Designing a minibinder for MraZ

The target is the transcriptional regulator MraZ from Actinomycetota: MARFVGNFEHTLDEKGRLILPSAFRPKLAEGAFITPLDHCLAILPAEEFDRMADRLESQVAAGGVDVNALRHFASQADEVTPDSQGRVRLLPHLRELGGLDRNVIVTGALRRIEIWSPERWNQLGTAGAESLTSAIERGHGLG

The starting binder has 65 residues: SEEQEALLKKLQAKHEYYKNKEQSKNAEIKKKGTGDPALLLASVIAVVQAPFAEDDIEDLEEAMQ

This is the structural model for those sequences.
């Protein structure tokens, strides 16, 4: 399981490209997916995206999720691979959904990466990725 | 720890919030159909966010043992 930790302040370039922290790049080498969340964007390694997709397909088969919601989820996701400089492009519709401008917060959330506007992070990022990461690391350190 | 237990309660509340939102949006889709892009987006976000909260709860519970 890939594990993403840390909080980084970055900027997007003129083409909407984000330089990933160097520690995150090898974990995305087999491909990754960018999806919108309620207040941010997520970058998922291909394995985590596949796991989430399998969960959604099972819920559709069980009748708990509308198949059109699954189709829409797939249409909103963007498959990416970091380039030779470790950059991924954030498509314009994803930047709009995430409320992103030039300045962004890139943070680890263990199984995923999250990309936040600084404004939304300061308002809503209280019990987010940093708290979860710290709580899990502190639990292991007690051993 | 008290910090881990407090975070667990917040994650459980987040999970319940998105499960309820998922059910509400699914019911709304059944009544109105799928012609509203904003409704479909809200449904997708809720459907995705609930499993993320569940995974975070599981990971924290393992760390607490």
């Amino acid at each position: 399981m890939a594990r993403f930790v840390g909080n980084f302040e970055h900027t997007l370039d003129e083409k909407g490209r984000l330089i990933l922290p160097s520690a995150f790049r090898p974990k995305l080498a087999e491909g990754a997916f960018i999806t919108p969340l309620d207040h941010c964007l997520a970058i998922l390694p291909a394995e985590e995206f596949d796991r989430m997709a399998d969960r959604l397909e099972s819920q559709v088969a069980a009748g708990g999720v509308d198949v059109n919601a699954l189709r829409h989820f797939a249409s909103q996701a963007d498959e990416v691979t970091p380039d030779s400089q470790g950059r991924v492009r954030l498509l314009p519709h994803l930047r709009e959904l995430g409320g992103l401008d030039r300045n962004v917060i890139v943070t680890g959330a263990l199984r995923r990466i999250e990309i936040w506007s600084p404004e939304r992070w300061n308002q809503l990022g209280t019990a987010g990725a940093e708290s979860l990461t710290s709580a899990i690391e502190r639990g292991h350190g007690l051993g | 720890s008290e910090e881990q237990e407090a975070l667990l309660k917040k994650l459980q509340a987040k999970h319940e919030y998105y499960k309820n939102k998922e059910q509400s949006k699914n019911a709304e889709i059944k009544k109105k159909g799928t012609g509203d892009p904003a409704l479909l987006l809200a449904s997708v976000i809720a459907v995705v966010q609930a499993p993320f909260a569940e995974d975070d709860i599981e990971d924290l519970e393992e760390a607490m043992q």

The binder consists of two helices joined by a loop. Its second helix lies along a hydrophobic patch formed by target L37, M52, L56, V65, A69 and F73, then runs past target R55, R111 and R112. Its first helix reaches target D38 and L132. All structures and binding effects here come from computation, not measurement. Each mutant is made from, and compared with, the template, meaning the best design so far.

Does K21→Y with E58→G improve complementarity with the target?

Result: No, predicted binding worsens greatly, and the template stays. K21, on the binder's first helix, forms a salt bridge with target D38, whereas tyrosine finds no lasting partner. On the second helix, glycine gives up a marginal contact with target R111. Lost charge pairing and a less stable helix could both contribute.

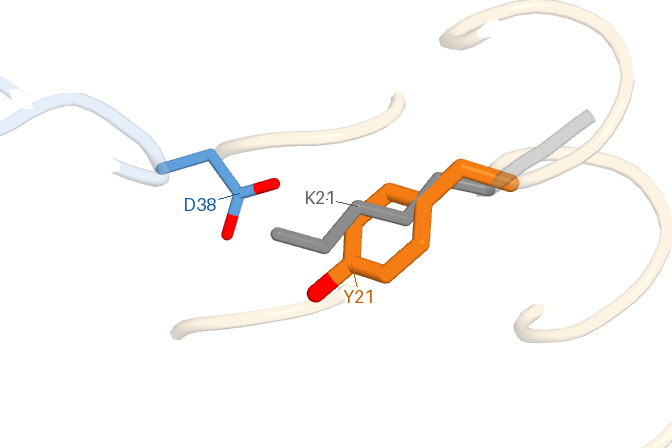
K21→Y near target D38, with the old binder overlaid on the new pose, the old side chain gray, the new one orange and target residues blue. These views use one predicted model apiece and draw its polar contacts as dashes; the discussion ignores those that don't recur across predictions.

True or false: N26→V with D56→K would cost the binder some of its binding.

Result: True, the predicted loss is large, and neither is kept. Binder N26 only grazes the target's G64–D66 loop, while binder D56 pairs with target R112 and rests on L132. The mutant cannot be placed reliably, so repulsion between the new lysine and that arginine is only a plausible explanation.

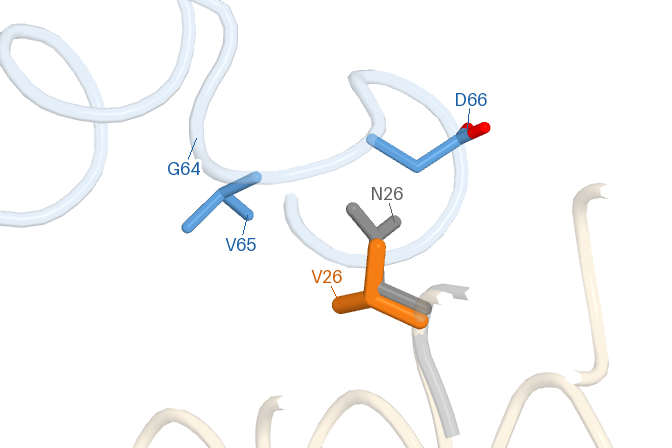
N26→V near target G64, V65 and D66, with the mutant overlaid on the earlier pose.

Does S43→H with Q49→E favour binding or disfavour it?

Result: It favours predicted binding, and this mutant becomes the template. Both positions are on the second helix. Serine hardly reaches target A69, but the larger histidine lies against target V65. Glutamate keeps glutamine's contact with target L37 and adds a hydrogen bond to the backbone of D38. Either substitution could account for the gain.

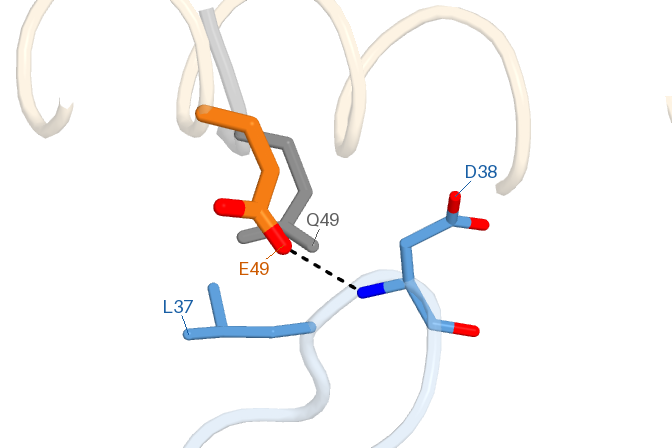
Q49→E beside target L37 and D38.

Is L40→K with L60→N an upgrade over the template?

Result: No, it is a severe predicted downgrade and is dropped. In the template, L40 covers target N68 and A69, and L60 meets target I136, near opposite ends of the second helix. Polar replacements may weaken the packing at both ends, but the mutant has no dependable pose in which to check this.

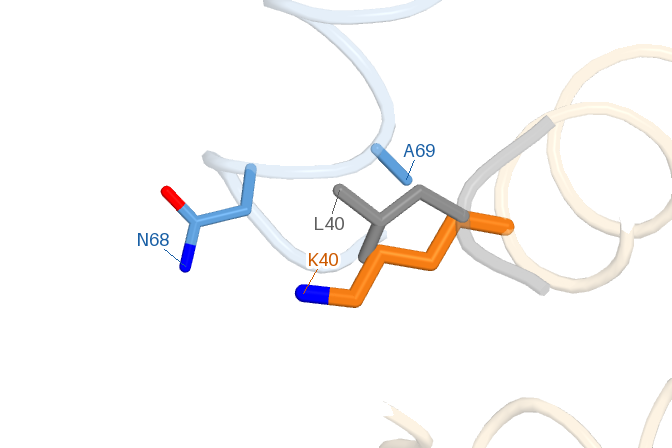
L40→K beside target N68 and A69.

Does I45→T with P51→L improve complementarity at the interface?

Result: Yes, modelled binding improves, and both join the template. Isoleucine touches target P36, L37 and D38, while the smaller threonine sits against L37 and F73. Leucine, like the proline before it, leans on target R55. Removing a proline from the middle of a helix restores a backbone hydrogen-bond donor and may steady the binder, though the two effects are not separated.

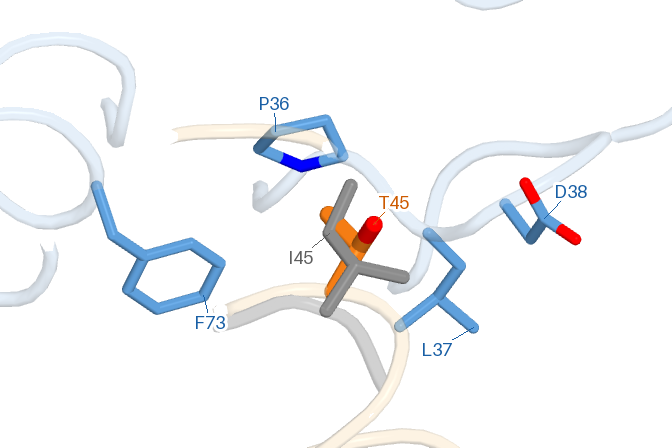
I45→T among target P36, L37, D38 and F73.

True or false: D59→N with L60→M would cost the binder some of its binding.

Result: False; predicted binding is retained, with no gain to change the template. Asparagine trades a salt bridge with target R111 for contact with L110, and methionine loses leucine's hold on target L132. This end of the second helix appears to have some latitude.

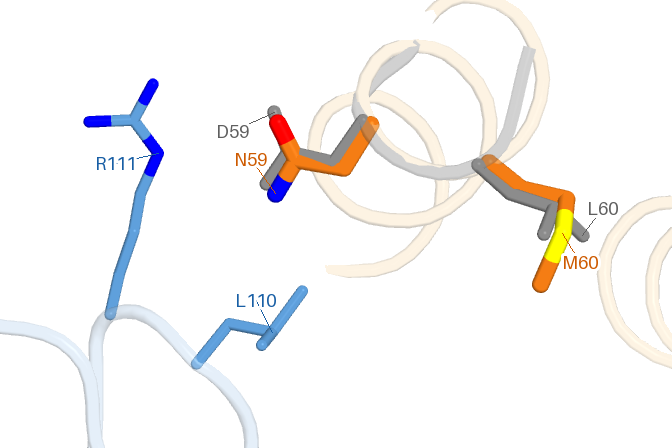
D59→N and L60→M near target L110 and R111, with the old binder overlaid on the new pose.

Does T34→S with E49→Q favour binding or disfavour it?

Result: Neither, the prediction suggests, so the template stands. In the binder's loop, serine stays against target N68 and adds a hydrogen bond to it. Glutamine makes the same hydrogen bond as glutamate to the backbone of target D38, so position 49 seems not to need a charge.

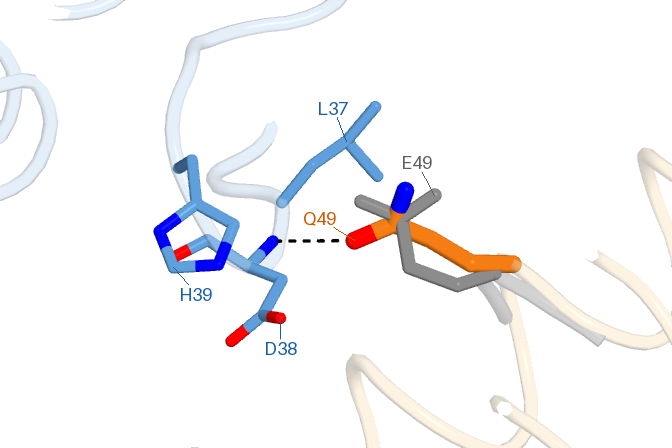
E49→Q beside target L37, D38 and H39.

Is H43→R with D55→N an upgrade for binding?

Result: No, it is a large computed downgrade, and neither is kept. Arginine replaces histidine's hydrogen bond to the backbone of target G64 with a salt bridge to D66. Binder D55 pairs with both target R51 and R55, whereas asparagine manages only a hydrogen bond to R55. Neutralising an acid among arginines may cost more than the new bridge returns, or the long arginine may fit poorly.

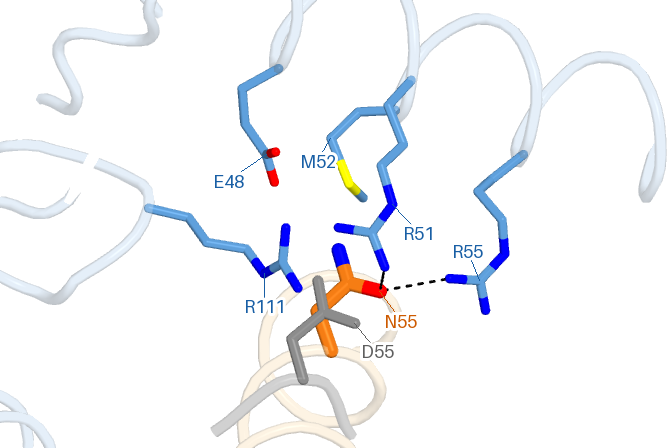
D55→N among target E48, R51, M52, R55 and R111.

Does L41→N with H43→V improve complementarity with the target?

Result: No, predicted binding falls sharply, and the template stays. Binder L41 nestles against target H72 and L97, while asparagine only skims the surface nearby. Valine touches target A69 but cannot make histidine's hydrogen bond to the G64 backbone. The loss of hydrophobic packing, of that bond, or of both may be responsible.

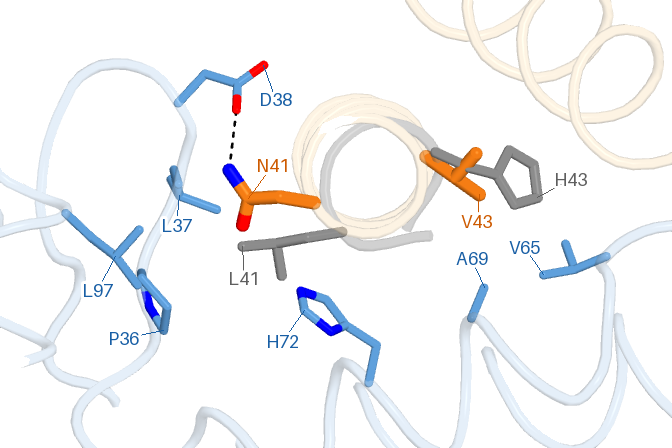
L41→N and H43→V near target V65, A69, H72 and L97.

True or false: T34→P with T45→I would cost the binder some of its binding.

Result: False; modelled binding holds level, and the template is unchanged. Proline preserves the loop's contact with target N68. Isoleucine returns to target P36, L37 and D38 in place of threonine's L37 and F73, suggesting that either branched side chain suits position 45.

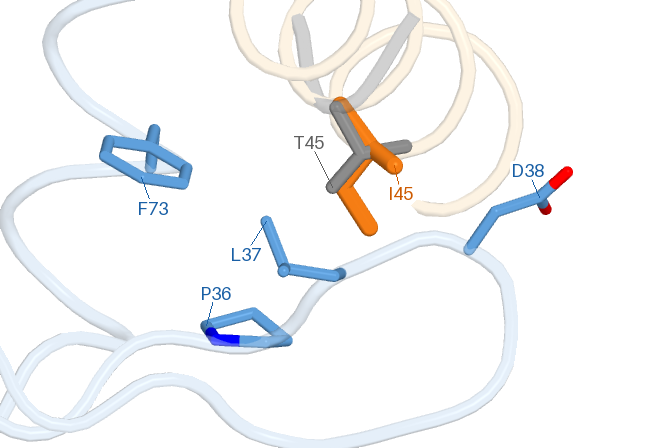
T45→I among target P36, L37, D38 and F73.

Does L40→M with V47→M favour binding or disfavour it?

Result: Neither, by the prediction, and the pair is not carried forward. Methionine at 40 keeps target N68 and A69 but lets go of H72. At 47 it retains valine's contacts with target L56 and V65 and extends to Q59. Longer nonpolar side chains seem to fit without adding anything overall.

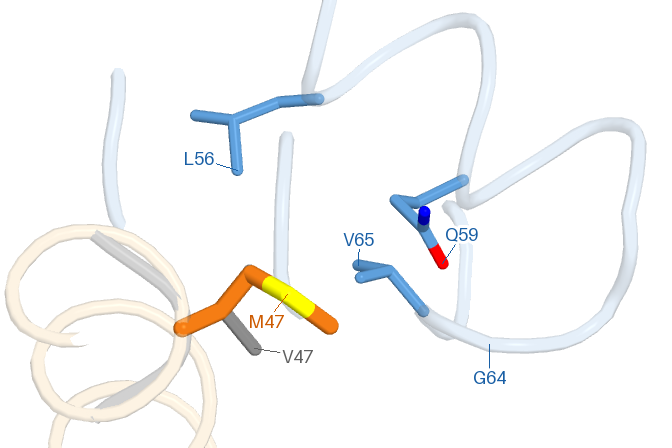
V47→M near target L56, Q59, G64 and V65.

Is L51→P with D55→E an upgrade over the template?

Result: No, it is a steep predicted downgrade and is discarded. Proline scarcely reaches target R55, where leucine lay. Glutamate bridges to target R111, but loses aspartate's bridges to R51 and R55 and sits near the like-charged target E48. The whole binder also shifts. A distorted helix, an acid that reaches too far, or both could explain this.

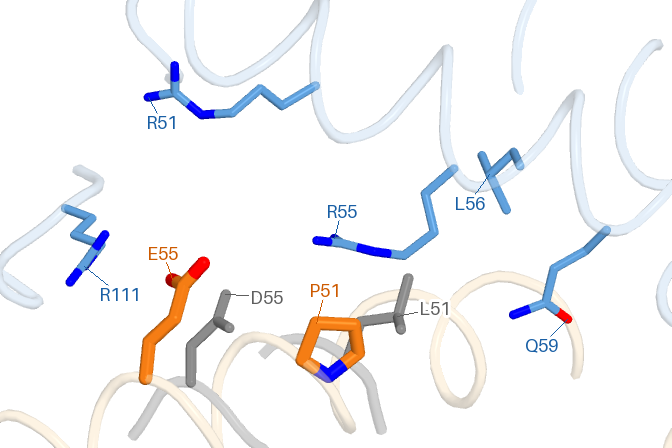
L51→P and D55→E near target R51, R55 and R111.

Does T34→P with D56→N improve complementarity at the interface?

Result: No, computed binding is about the same, and the template remains. Proline again rests on target N68. Asparagine gives up the salt bridge with target R112 and the contact with L132. That bridge therefore looks dispensable, and any harm from the earlier lysine here more likely came from its positive charge or length.

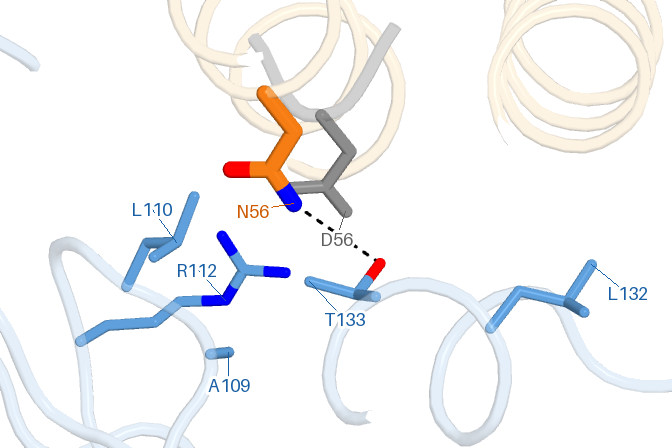
D56→N near target L110, R112 and L132.

True or false: Y17→F with N26→L would cost the binder some of its binding.

Result: False; it gains predicted binding and becomes the template. Both positions are on the first helix, and neither ring at 17 has a steady target contact. Asparagine at 26 only brushes target G63 and G64, while leucine settles onto G64 and D66. Better coverage of this target loop may help, as may leucine's preference for helices, but a contribution from phenylalanine cannot be excluded.

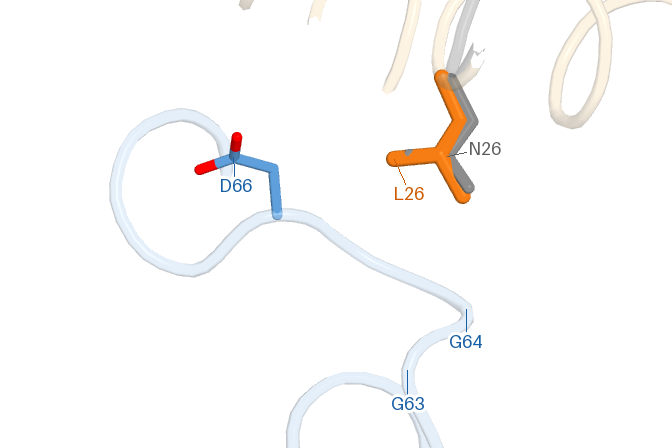
N26→L beside target G63, G64 and D66.

Does E3→L with E54→I favour binding or disfavour it?

Result: Neither, it seems from the prediction, so the template keeps both glutamates. Binder E3 pairs with target R138, and binder E54 with target R55. The nonpolar replacements hardly touch those arginines, which suggests that these salt bridges add little.

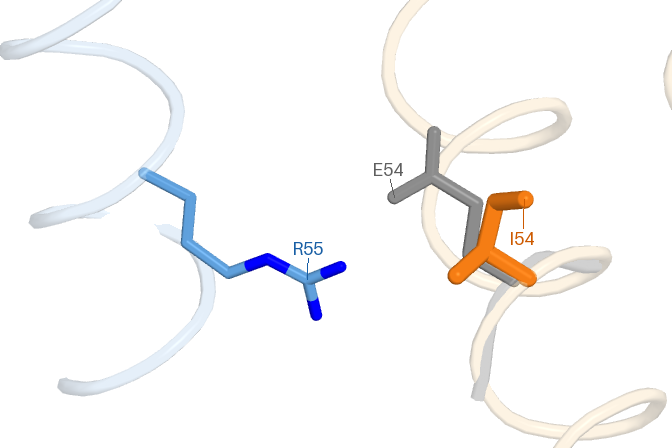
E54→I beside target R55.

Is L7→M with P37→G an upgrade for binding?

Result: No, it is a predicted sideways move and is not adopted. Methionine covers target S131 and L132 just as leucine does. At the start of the second helix, glycine exchanges proline's packing against target H72 for a hydrogen bond from its own backbone, apparently a fair trade.

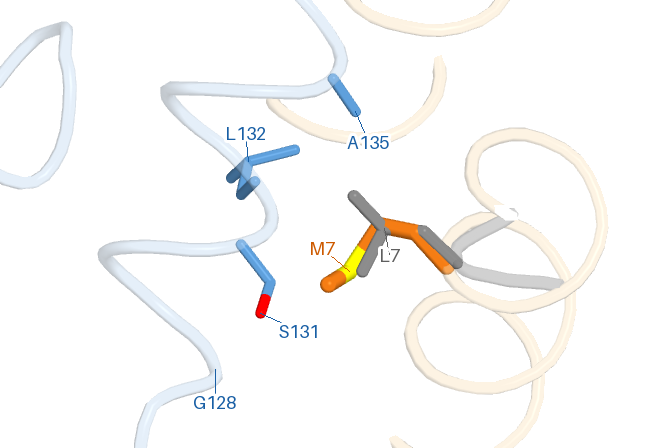
L7→M near target G128, S131, L132 and A135.

Does L40→Y with H43→N improve complementarity with the target?

Result: No, modelled binding worsens, and the template stays. Tyrosine adds target N68 to leucine's A69 and H72. Histidine only skirts the target's G64–D66 loop in this template, while asparagine touches target V65 and A69 and hydrogen-bonds to the D66 backbone. However, binder L41 and T45 both lose target F73, so the local gains may come at the expense of central packing.

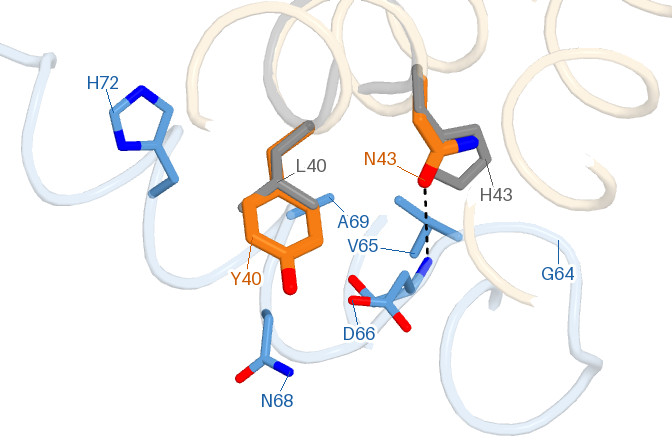
L40→Y and H43→N near target V65, D66, N68, A69 and H72.

True or false: T45→I with L60→V would cost the binder some of its binding.

Result: False; predicted binding is retained, and so is the template. Isoleucine keeps target L37 and F73 and adds P36 and D38. The shorter valine no longer reaches target L132, and binder L7 loses it too, again suggesting that this end of the interface is forgiving.

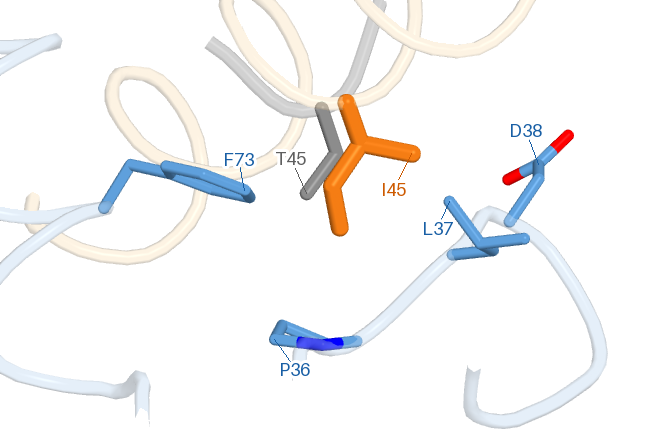
T45→I beside target P36, L37, D38 and F73.

The best design overall carries Y17→F, N26→L, S43→H, I45→T, Q49→E and P51→L, and is predicted to bind far better than the start, with a confidently modelled interface: SEEQEALLKKLQAKHEFYKNKEQSKLAEIKKKGTGDPALLLAHVTAVVEALFAEDDIEDLEEAMQ

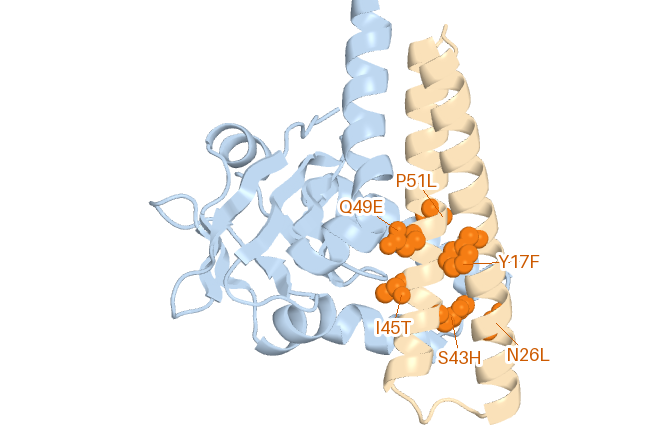
The final complex, with the target pale blue, the binder pale orange and the side chains that differ from the start as orange spheres.

What does this target want from a binder? The predictions favour a helix with a largely nonpolar face, binder L40, L41, V44, V47, V48 and F52, laid across target L37, M52, L56, A69, H72 and F73. The case for binder positions 44, 48 and 52 rests on contacts alone, since they were never varied. Methionine is tolerated at 40 and 47, threonine or isoleucine at 45, and glutamate or glutamine at 49, where either bonds to the target backbone. Leucine at 26 and histidine at 43 are favoured beside the target's G64–D66 loop, as is leucine at 51 against target R55.

Around that face, the predictions favour keeping binder K21 opposite target D38, and binder D55 between target R51 and R55. The salt bridges from binder positions 3, 54, 56 and 59 appear more expendable. They argue against lysine or tyrosine at 40, asparagine at 41, arginine, valine or asparagine at 43, proline at 51, asparagine or glutamate at 55, lysine at 56 and glycine at 58. Every substitution was tested with a partner, so each of these preferences is an inference from pairs.